# Editing a nanobody against a PqqD family protein

An isoleucine at the start of a helix is the landmark of this site, and the starting nanobody gathers framework and CDR2 side chains around it. The target it belongs to is a PqqD family protein from Bacteroidota.

Target sequence, possibly one domain of the protein: MTGLKSVISHSPSVVTRKTGSEYVLVPIANNIADMNSVFTLNETGAFIWEQIDGKRNVEEIITELTKEYDIDITTAAADVMAFIEKMSKYLIIRE

Starting nanobody: QVQLQESGGGLVQAGGSLRLSCTTSGFTDDDYIMSWFRQAPGEEREFVGAILGLSGYTDYADSVKGRFTISRDNAKNTFYLQMNSLKTEDTAVYYCARISFENFKVEIEVWGQGTQVTVSS

Structure prediction before any mutation:
Amino acid sequence: MTGLKSVISHSPSVVTRKTGSEYVLVPIANNIADMNSVFTLNETGAFIWEQIDGKRNVEEIITELTKEYDIDITTAAADVMAFIEKMSKYLIIRE
Amino acid sequence: QVQLQESGGGLVQAGGSLRLSCTTSGFTDDDYIMSWFRQAPGEEREFVGAILGLSGYTDYADSVKGRFTISRDNAKNTFYLQMNSLKTEDTAVYYCARISFENFKVEIEVWGQGTQVTVSS
């Protein structure tokens, strides 16, 4: 169950690639990139992804988003939780 | 079950101060955001500020930053909104709200009843 205390990390089966202005997550299976399952992140998504480091809890990630962007903490919480839900469904993050 | 009750509203002259209280019951963990909102007549509710349950980190709307302070007293199960340097545009009904996280949903779990703050010029 994911809450404010949860510490989240990137799945080892995903790599990041930054191409121009795009921030892209590529699943890896058996050391082979799955280019049919690529995830492109917008600027905010890329920022959240970079805060997920296996050390910060969710509350800390929310706090970093409010410091970086001019948004209230409630909106930041909704954005972070939606991001975590989506990435969890694709097994791109783990707890 | 979680319940919230605001108090401390009233009439105050511009430049004055007022402290609102939000008394809580049924909080079982630190996994929450407690927020203050306000609603002026004919307007939508707007965010005022919030405090995170784990760290106690606070954040405020730009319109109140530097004038309003959120704090908590865990022994009294109470959150406070200290409002200084009040302006006529701060006139509103003030609400406290608990935001919870269940199944990745960020929802207002419960609202208080509201307390009226009126700032006269």

All structures and outcomes here are computed predictions, untested by experiment. Numbering runs sequentially along each chain and follows no antibody scheme.

That isoleucine is target I73. The binder's CDR2 also reaches target E59, CDR1 meets the target's N-terminal loop, and CDR3 lies along the helix carrying target M81. The starting nanobody is our first running best.

## Design 1: D31H/F104W

Binder D31, in CDR1, touches target G3 and L4 and hydrogen-bonds to the L4 backbone. Binder F104, in CDR3, rests against target T2, I84 and E85. D31H/F104W is predicted to weaken binding greatly. No reliable complex emerges, so there are no contacts to tell us which larger side chain is responsible.

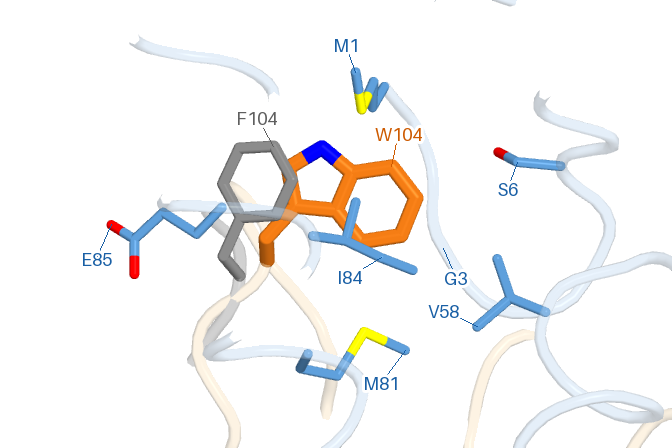
F104W near target M81, I84 and E85, with the old side chain gray, the new one orange and target residues blue. Dashes in these pictures mark polar contacts in a single prediction; the description keeps to bonds found in a majority of the models.

## Design 2: F104E

Here glutamate replaces the binder ring that meets target T2, I84 and E85. It seems from the prediction that the F104E variant binds less strongly than the running best. The glutamate hydrogen-bonds to target T2 but leaves I84 and E85. An acid is probably a poor neighbor for a hydrophobic isoleucine and another acid.

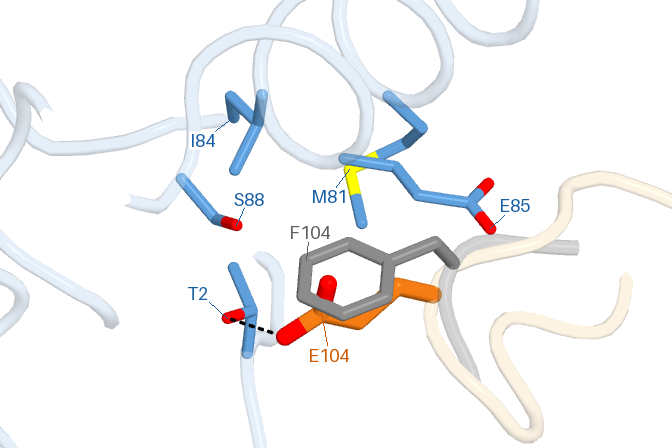
F104E beside target T2, M81, I84 and E85.

## Design 3: D31E/G53E/N103V

Binder D31 holds the target L4 backbone, while G53 in CDR2 and N103 in CDR3 only graze target E59 and E85, respectively. Following D31E/G53E/N103V, this binder is expected to bind far less tightly. It finds no convincing placement. A longer acid may misfit at L4, or the new binder E53 may repel target E59, but the edits cannot be separated.

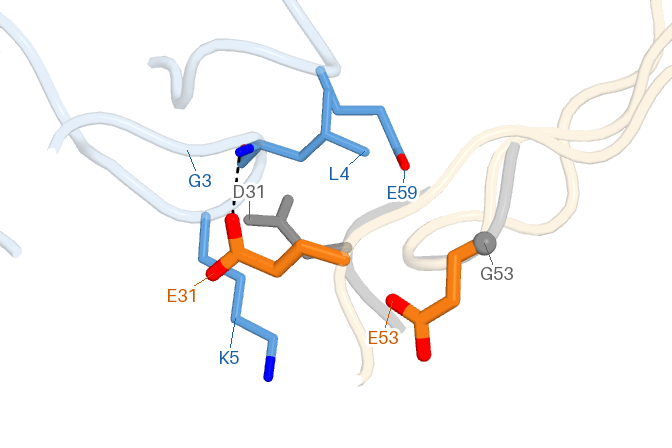
D31E and G53E with target G3, L4, K5 and E59.

## Design 4: V106P

Binder V106, in CDR3, lies against target A77, A78 and M81. V106P improves predicted binding and is carried forward.

The proline makes no lasting target contact, binder I99 leaves target T74, and binder F104 leaves target E85. However, binder N103 gains hydrogen bonds to target T2, including a link between their backbones. Proline restricts backbone motion, so it may favor a loop shape that engages the target's N-terminus.

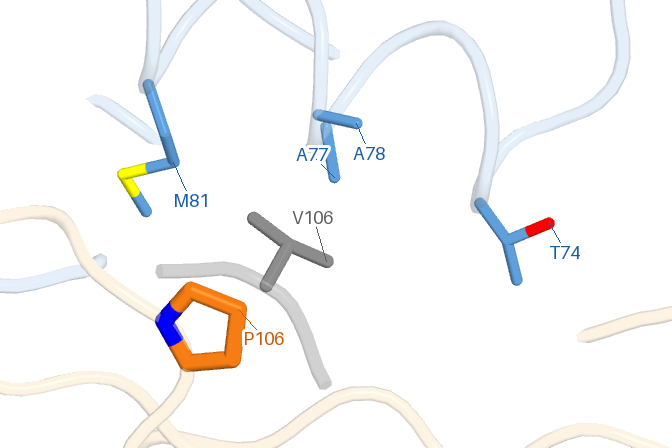
V106P alongside target T74, A77, A78 and M81.

## Design 5: L54N/F104Y

Binder L54, in CDR2, touches target K5 and E59, and its backbone hydrogen-bonds to E59. Binder F104 now pairs backbones with target T2 and nestles among T2, G3, S6, I8, M81, I84 and I93. The modelled L54N/F104Y variant seems to bind less strongly than the running best.

The asparagine keeps both neighbors and hydrogen-bonds to target E59. The tyrosine bonds to target T2 and reaches E85, but loses the backbone pairing along with G3, S6 and I8. That looser seating may contribute, though neither edit is isolated here.

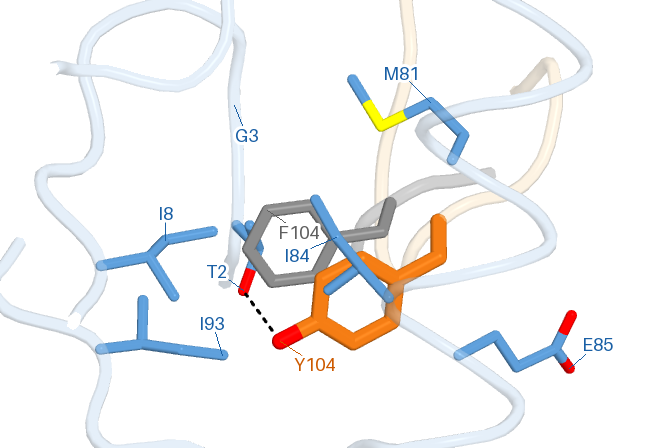
F104Y among target T2, G3, I8, M81, I84, E85 and I93.

## Design 6: D31S

In the running best, binder D31 touches target L4 and K5 and still bonds to the L4 backbone. Following D31S, the binder is predicted to hold the target much less tightly. No dependable pose remains. Serine is shorter and uncharged, so it plausibly cannot reproduce the carboxylate's hold on that backbone.

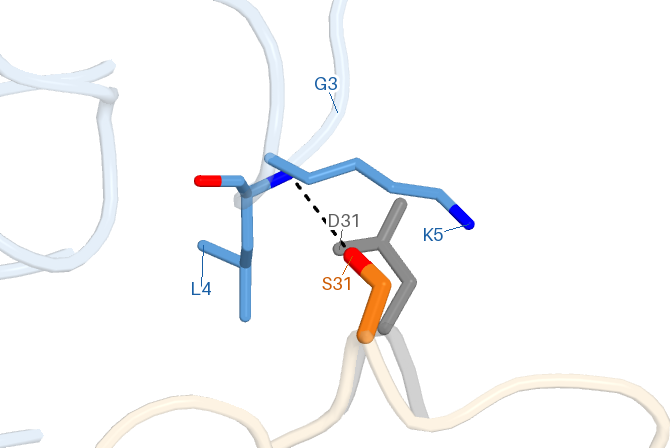
D31S next to target G3, L4 and K5.

## Design 7: Y57H/F104Y

Binder Y57, in CDR2, spans target T63, K67 and I73 and hydrogen-bonds to T66. Binder F104 sits between the target's N-terminus and the M81 helix. Y57H/F104Y sharply weakens computed binding.

Histidine retains target T63 and I73 but misses T66 and K67, probably for lack of reach. The new tyrosine again lacks the backbone pairing with target T2, and binder N103 loses its bonds there too. Either side of the interface could account for the drop.

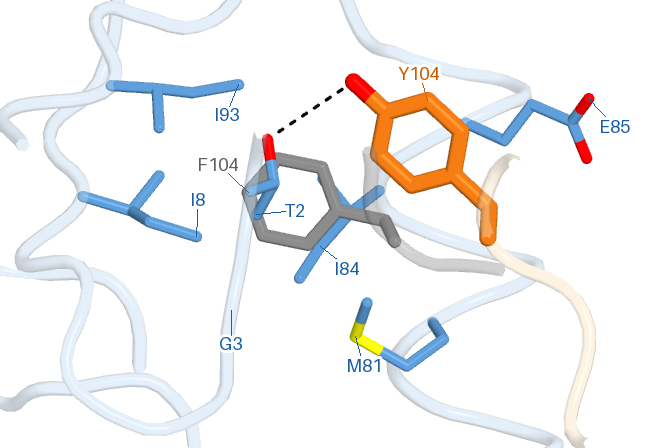
F104Y with target T2, M81, I84 and E85.

## Design 8: A50F/S55R

In CDR2, binder A50 abuts target I73, and binder S55 hydrogen-bonds to target E59 through both backbone and side chain. The A50F/S55R variant appears, as modelled, to bind far less strongly than the running best. Its position on the target is uncertain. Arginine could in principle pair with the glutamate, but both edits add bulk where small residues already make contact, so crowding is plausible.

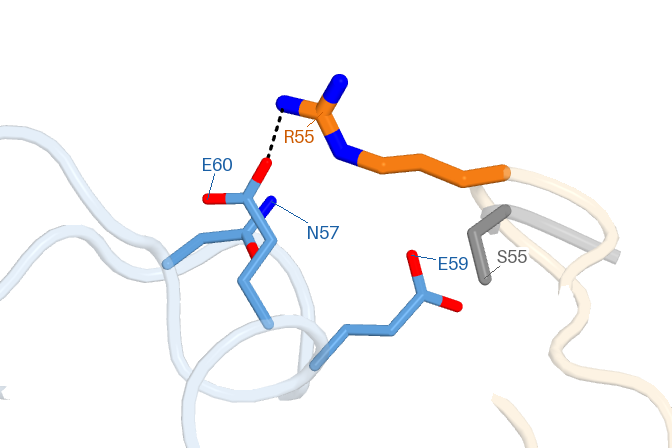
S55R near target N57, E59 and E60.

## Design 9: L54T

Threonine replaces the binder leucine that lies against target K5 and E59. Following L54T, the binder is expected to bind much less tightly. There is no trustworthy pose to inspect. Threonine branches right beside the backbone, which might distort the CDR2 turn facing target E59.

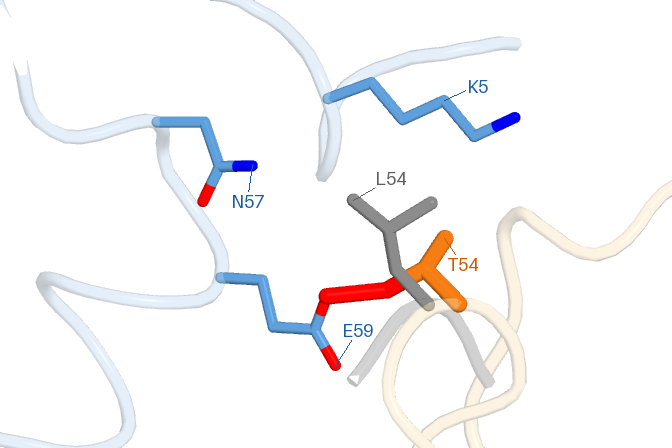
L54T beside target K5, N57 and E59.

## Design 10: D59N/F104Y/K105R

Binder D59, in CDR2, touches target I73. In CDR3, F104 occupies its niche by target T2 and M81, and binder K105 forms a salt bridge with target E85. D59N/F104Y/K105R improves predicted binding, and all three edits join V106P in the running best.

Binder N59 hydrogen-bonds to the backbone of target I71 and I73 and rests against D72 and I73. Binder Y104 bonds to target T2 and touches M81, I84 and E85, while binder R105 has no consistent partner here. The amide is an attractive explanation, since it can donate hydrogen bonds and removes a negative charge near target D72. This design alone cannot assign the credit.

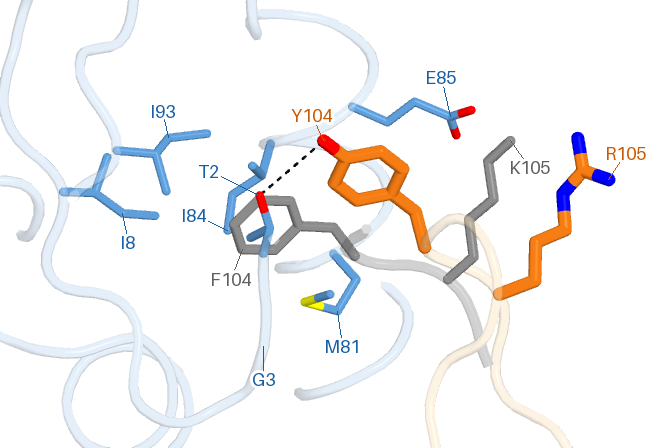
F104Y and K105R with target T2, M81, I84 and E85.

## Design 11: D31W/I33W/Y104K

In CDR1, D31 bonds to the target L4 backbone and binder I33 touches target I73. Binder Y104 covers target T2, M81, I84 and E85. The prediction suggests that the D31W/I33W/Y104K variant binds far less strongly than the running best. It settles into no clear pose. The lost carboxylate, the bulk of the tryptophans and the missing CDR3 ring are all possible causes.

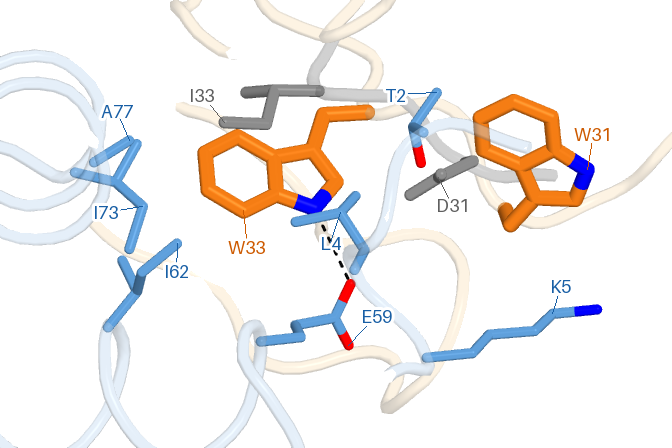
I33W and D31W near target L4, K5, E59, I62 and I73.

## Design 12: G53V/E107K

Binder G53 now hydrogen-bonds through its backbone to target E59, whereas E107 in CDR3 has no regular target contact. Following G53V/E107K, this binder is predicted to bind more tightly, and both edits are kept.

Valine preserves the backbone bond, and lysine finds no steady partner. Elsewhere, binder L52 gains target I62 and binder F101 gains target A78, while binder I99 loses a contact it had regained with target T74. The edited residues' contacts do not explain the gain. A subtle loop shift or a better charge match to this acidic site might.

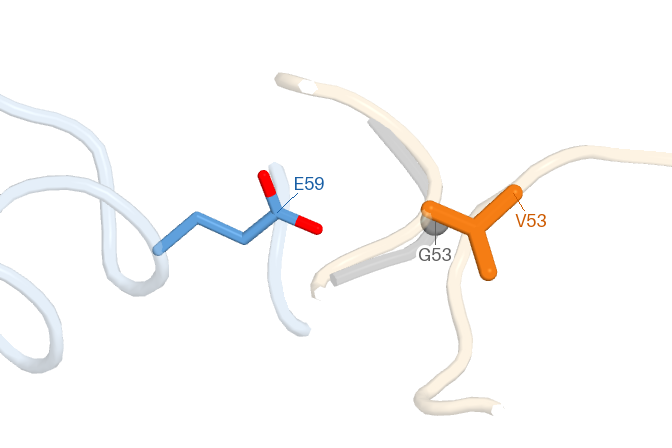
G53V next to target E59.

## Design 13: S55T/N59D

Binder S55 bonds to target E59, and binder N59 to the backbone of target I71 and I73. S55T/N59D weakens modelled binding.

Threonine keeps serine's hydrogen bonds, but aspartate retains only its packing against target I73. Binder Y57 also leaves target K67, and a salt bridge from framework K65 to target D70 disappears. The pattern points toward the lost amide, although S55T may contribute.

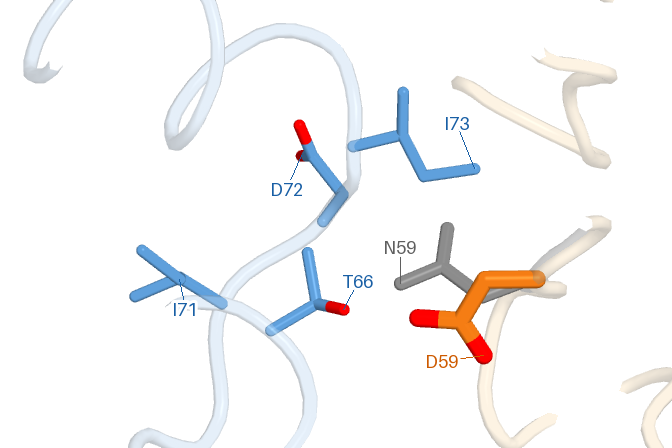
N59D among target T66, I71, D72 and I73.

## Design 14: N59L

This edit alone swaps the binder amide that bonds to target I71 and I73 for a hydrocarbon of similar size. It seems that the N59L variant, as computed, binds far less strongly than the running best.

Leucine touches target T66 and I73 but cannot form those hydrogen bonds, and binder F47 and L52 shift their packing. This supports the inference that the position needs a polar partner for the target's backbone, despite the hydrophobic isoleucine beside it.

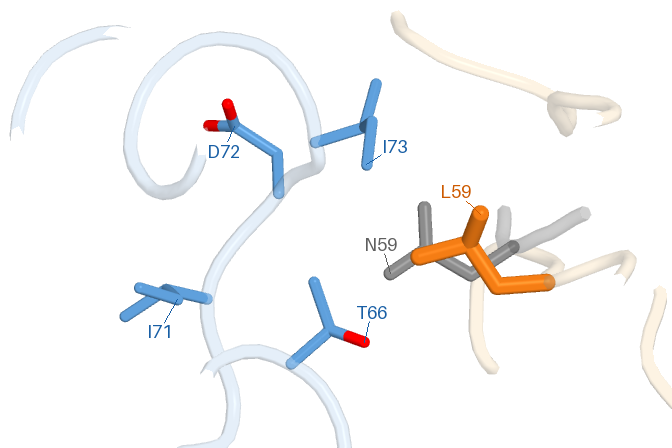
N59L with target T66, I71, D72 and I73.

## Design 15: D30I/L52Q/Y57D

Binder D30, in CDR1, has no stable contact. Binder L52 meets target E59, I62 and I73, and binder Y57 engages target T63, T66, K67 and I73. Following D30I/L52Q/Y57D, binding is expected to be much weaker. The complex is no longer well defined. Polar replacements probably strip hydrophobic cover from target I73, though no single edit can be blamed.

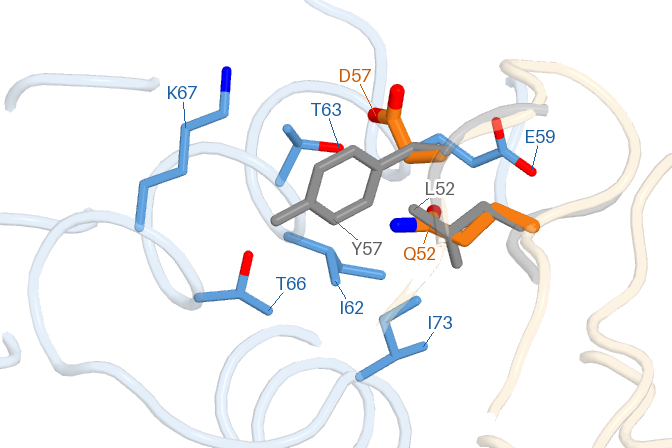
L52Q and Y57D, with the variant laid onto the earlier design's pose, near target E59, I62, T63, T66, K67 and I73.

## Design 16: L54N

Asparagine now replaces binder L54, the neighbor of target K5 and E59, with no accompanying edit. L54N has essentially no effect on predicted binding, and the running best keeps leucine.

Asparagine touches the same residues and bonds to target E59, perhaps offsetting the bond that binder V53 loses. Leucine and asparagine both branch farther from the backbone than threonine, which suggests that shape matters more here than hydrophobicity.

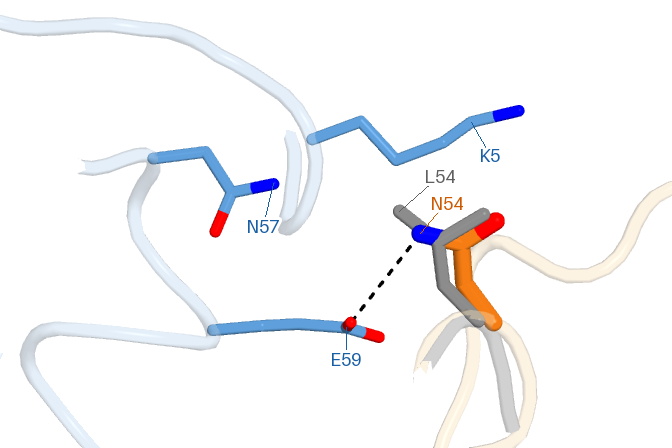
L54N beside target K5, N57 and E59.

## Design 17: L52G/F101Y

Binder L52 lies against target E59, I62 and I73, while F101 in CDR3 fits among target L4, A77, A78 and M81. The modelled L52G/F101Y variant seems to bind far less strongly than the running best. No credible arrangement emerges. Glycine may leave a cavity, and tyrosine may push a hydroxyl into nonpolar surroundings, but their effects cannot be told apart.

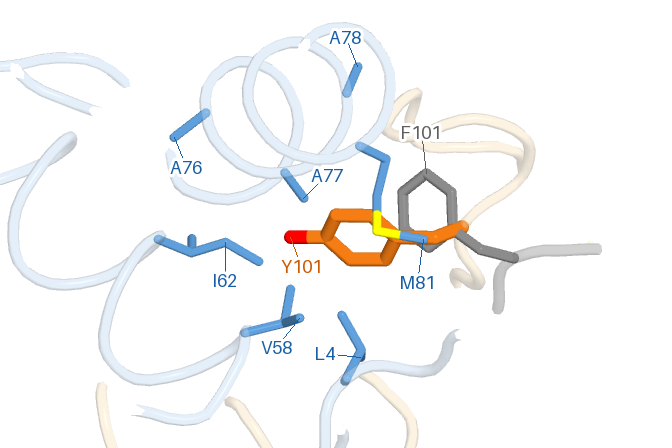
F101Y, with the variant superimposed on the earlier design's pose, among target L4, I62, A77, A78 and M81.

## The final design: G53V/D59N/F104Y/K105R/V106P/E107K

Design 12 is the overall best. It is predicted to bind far better than the start, with a confidently modelled interface in which binder R105 does form a salt bridge with target E85.

Final sequence: QVQLQESGGGLVQAGGSLRLSCTTSGFTDDDYIMSWFRQAPGEEREFVGAILVLSGYTNYADSVKGRFTISRDNAKNTFYLQMNSLKTEDTAVYYCARISFENYRPKIEVWGQGTQVTVSS

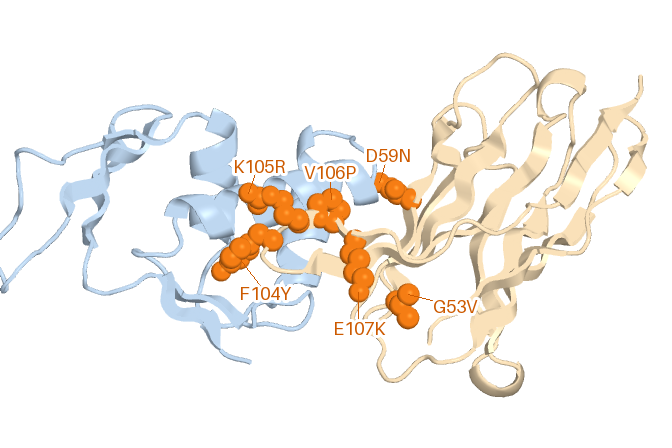
The whole final complex, with the target pale blue, the binder pale orange and side chains that differ from the start as orange spheres.

## What this target wants from a binder

The predictions favor hydrophobic packing bordered by well-placed hydrogen bonds. Binder I33, A50, L52 and Y57 surround target I73, while F101 and a phenylalanine or tyrosine at binder position 104 cover the region around target M81. Single edits support aspartate at binder position 31 and asparagine at 59, both of which bond to the target's backbone, and proline at 106, which probably shapes CDR3.

Around target E59, they favor a CDR2 turn that offers hydrogen bonds, with serine at 55 and leucine or asparagine at 54. Binder V53, Y104, R105 and K107 are supported only as parts of combinations.

The clearest binder changes to avoid are serine at 31, threonine at 54, leucine at 59 and glutamate at 104. Combined edits also warn, less specifically, against bulk at 31, 33, 50 and 55, acids at 53 and 59, and replacing L52, Y57 or F101.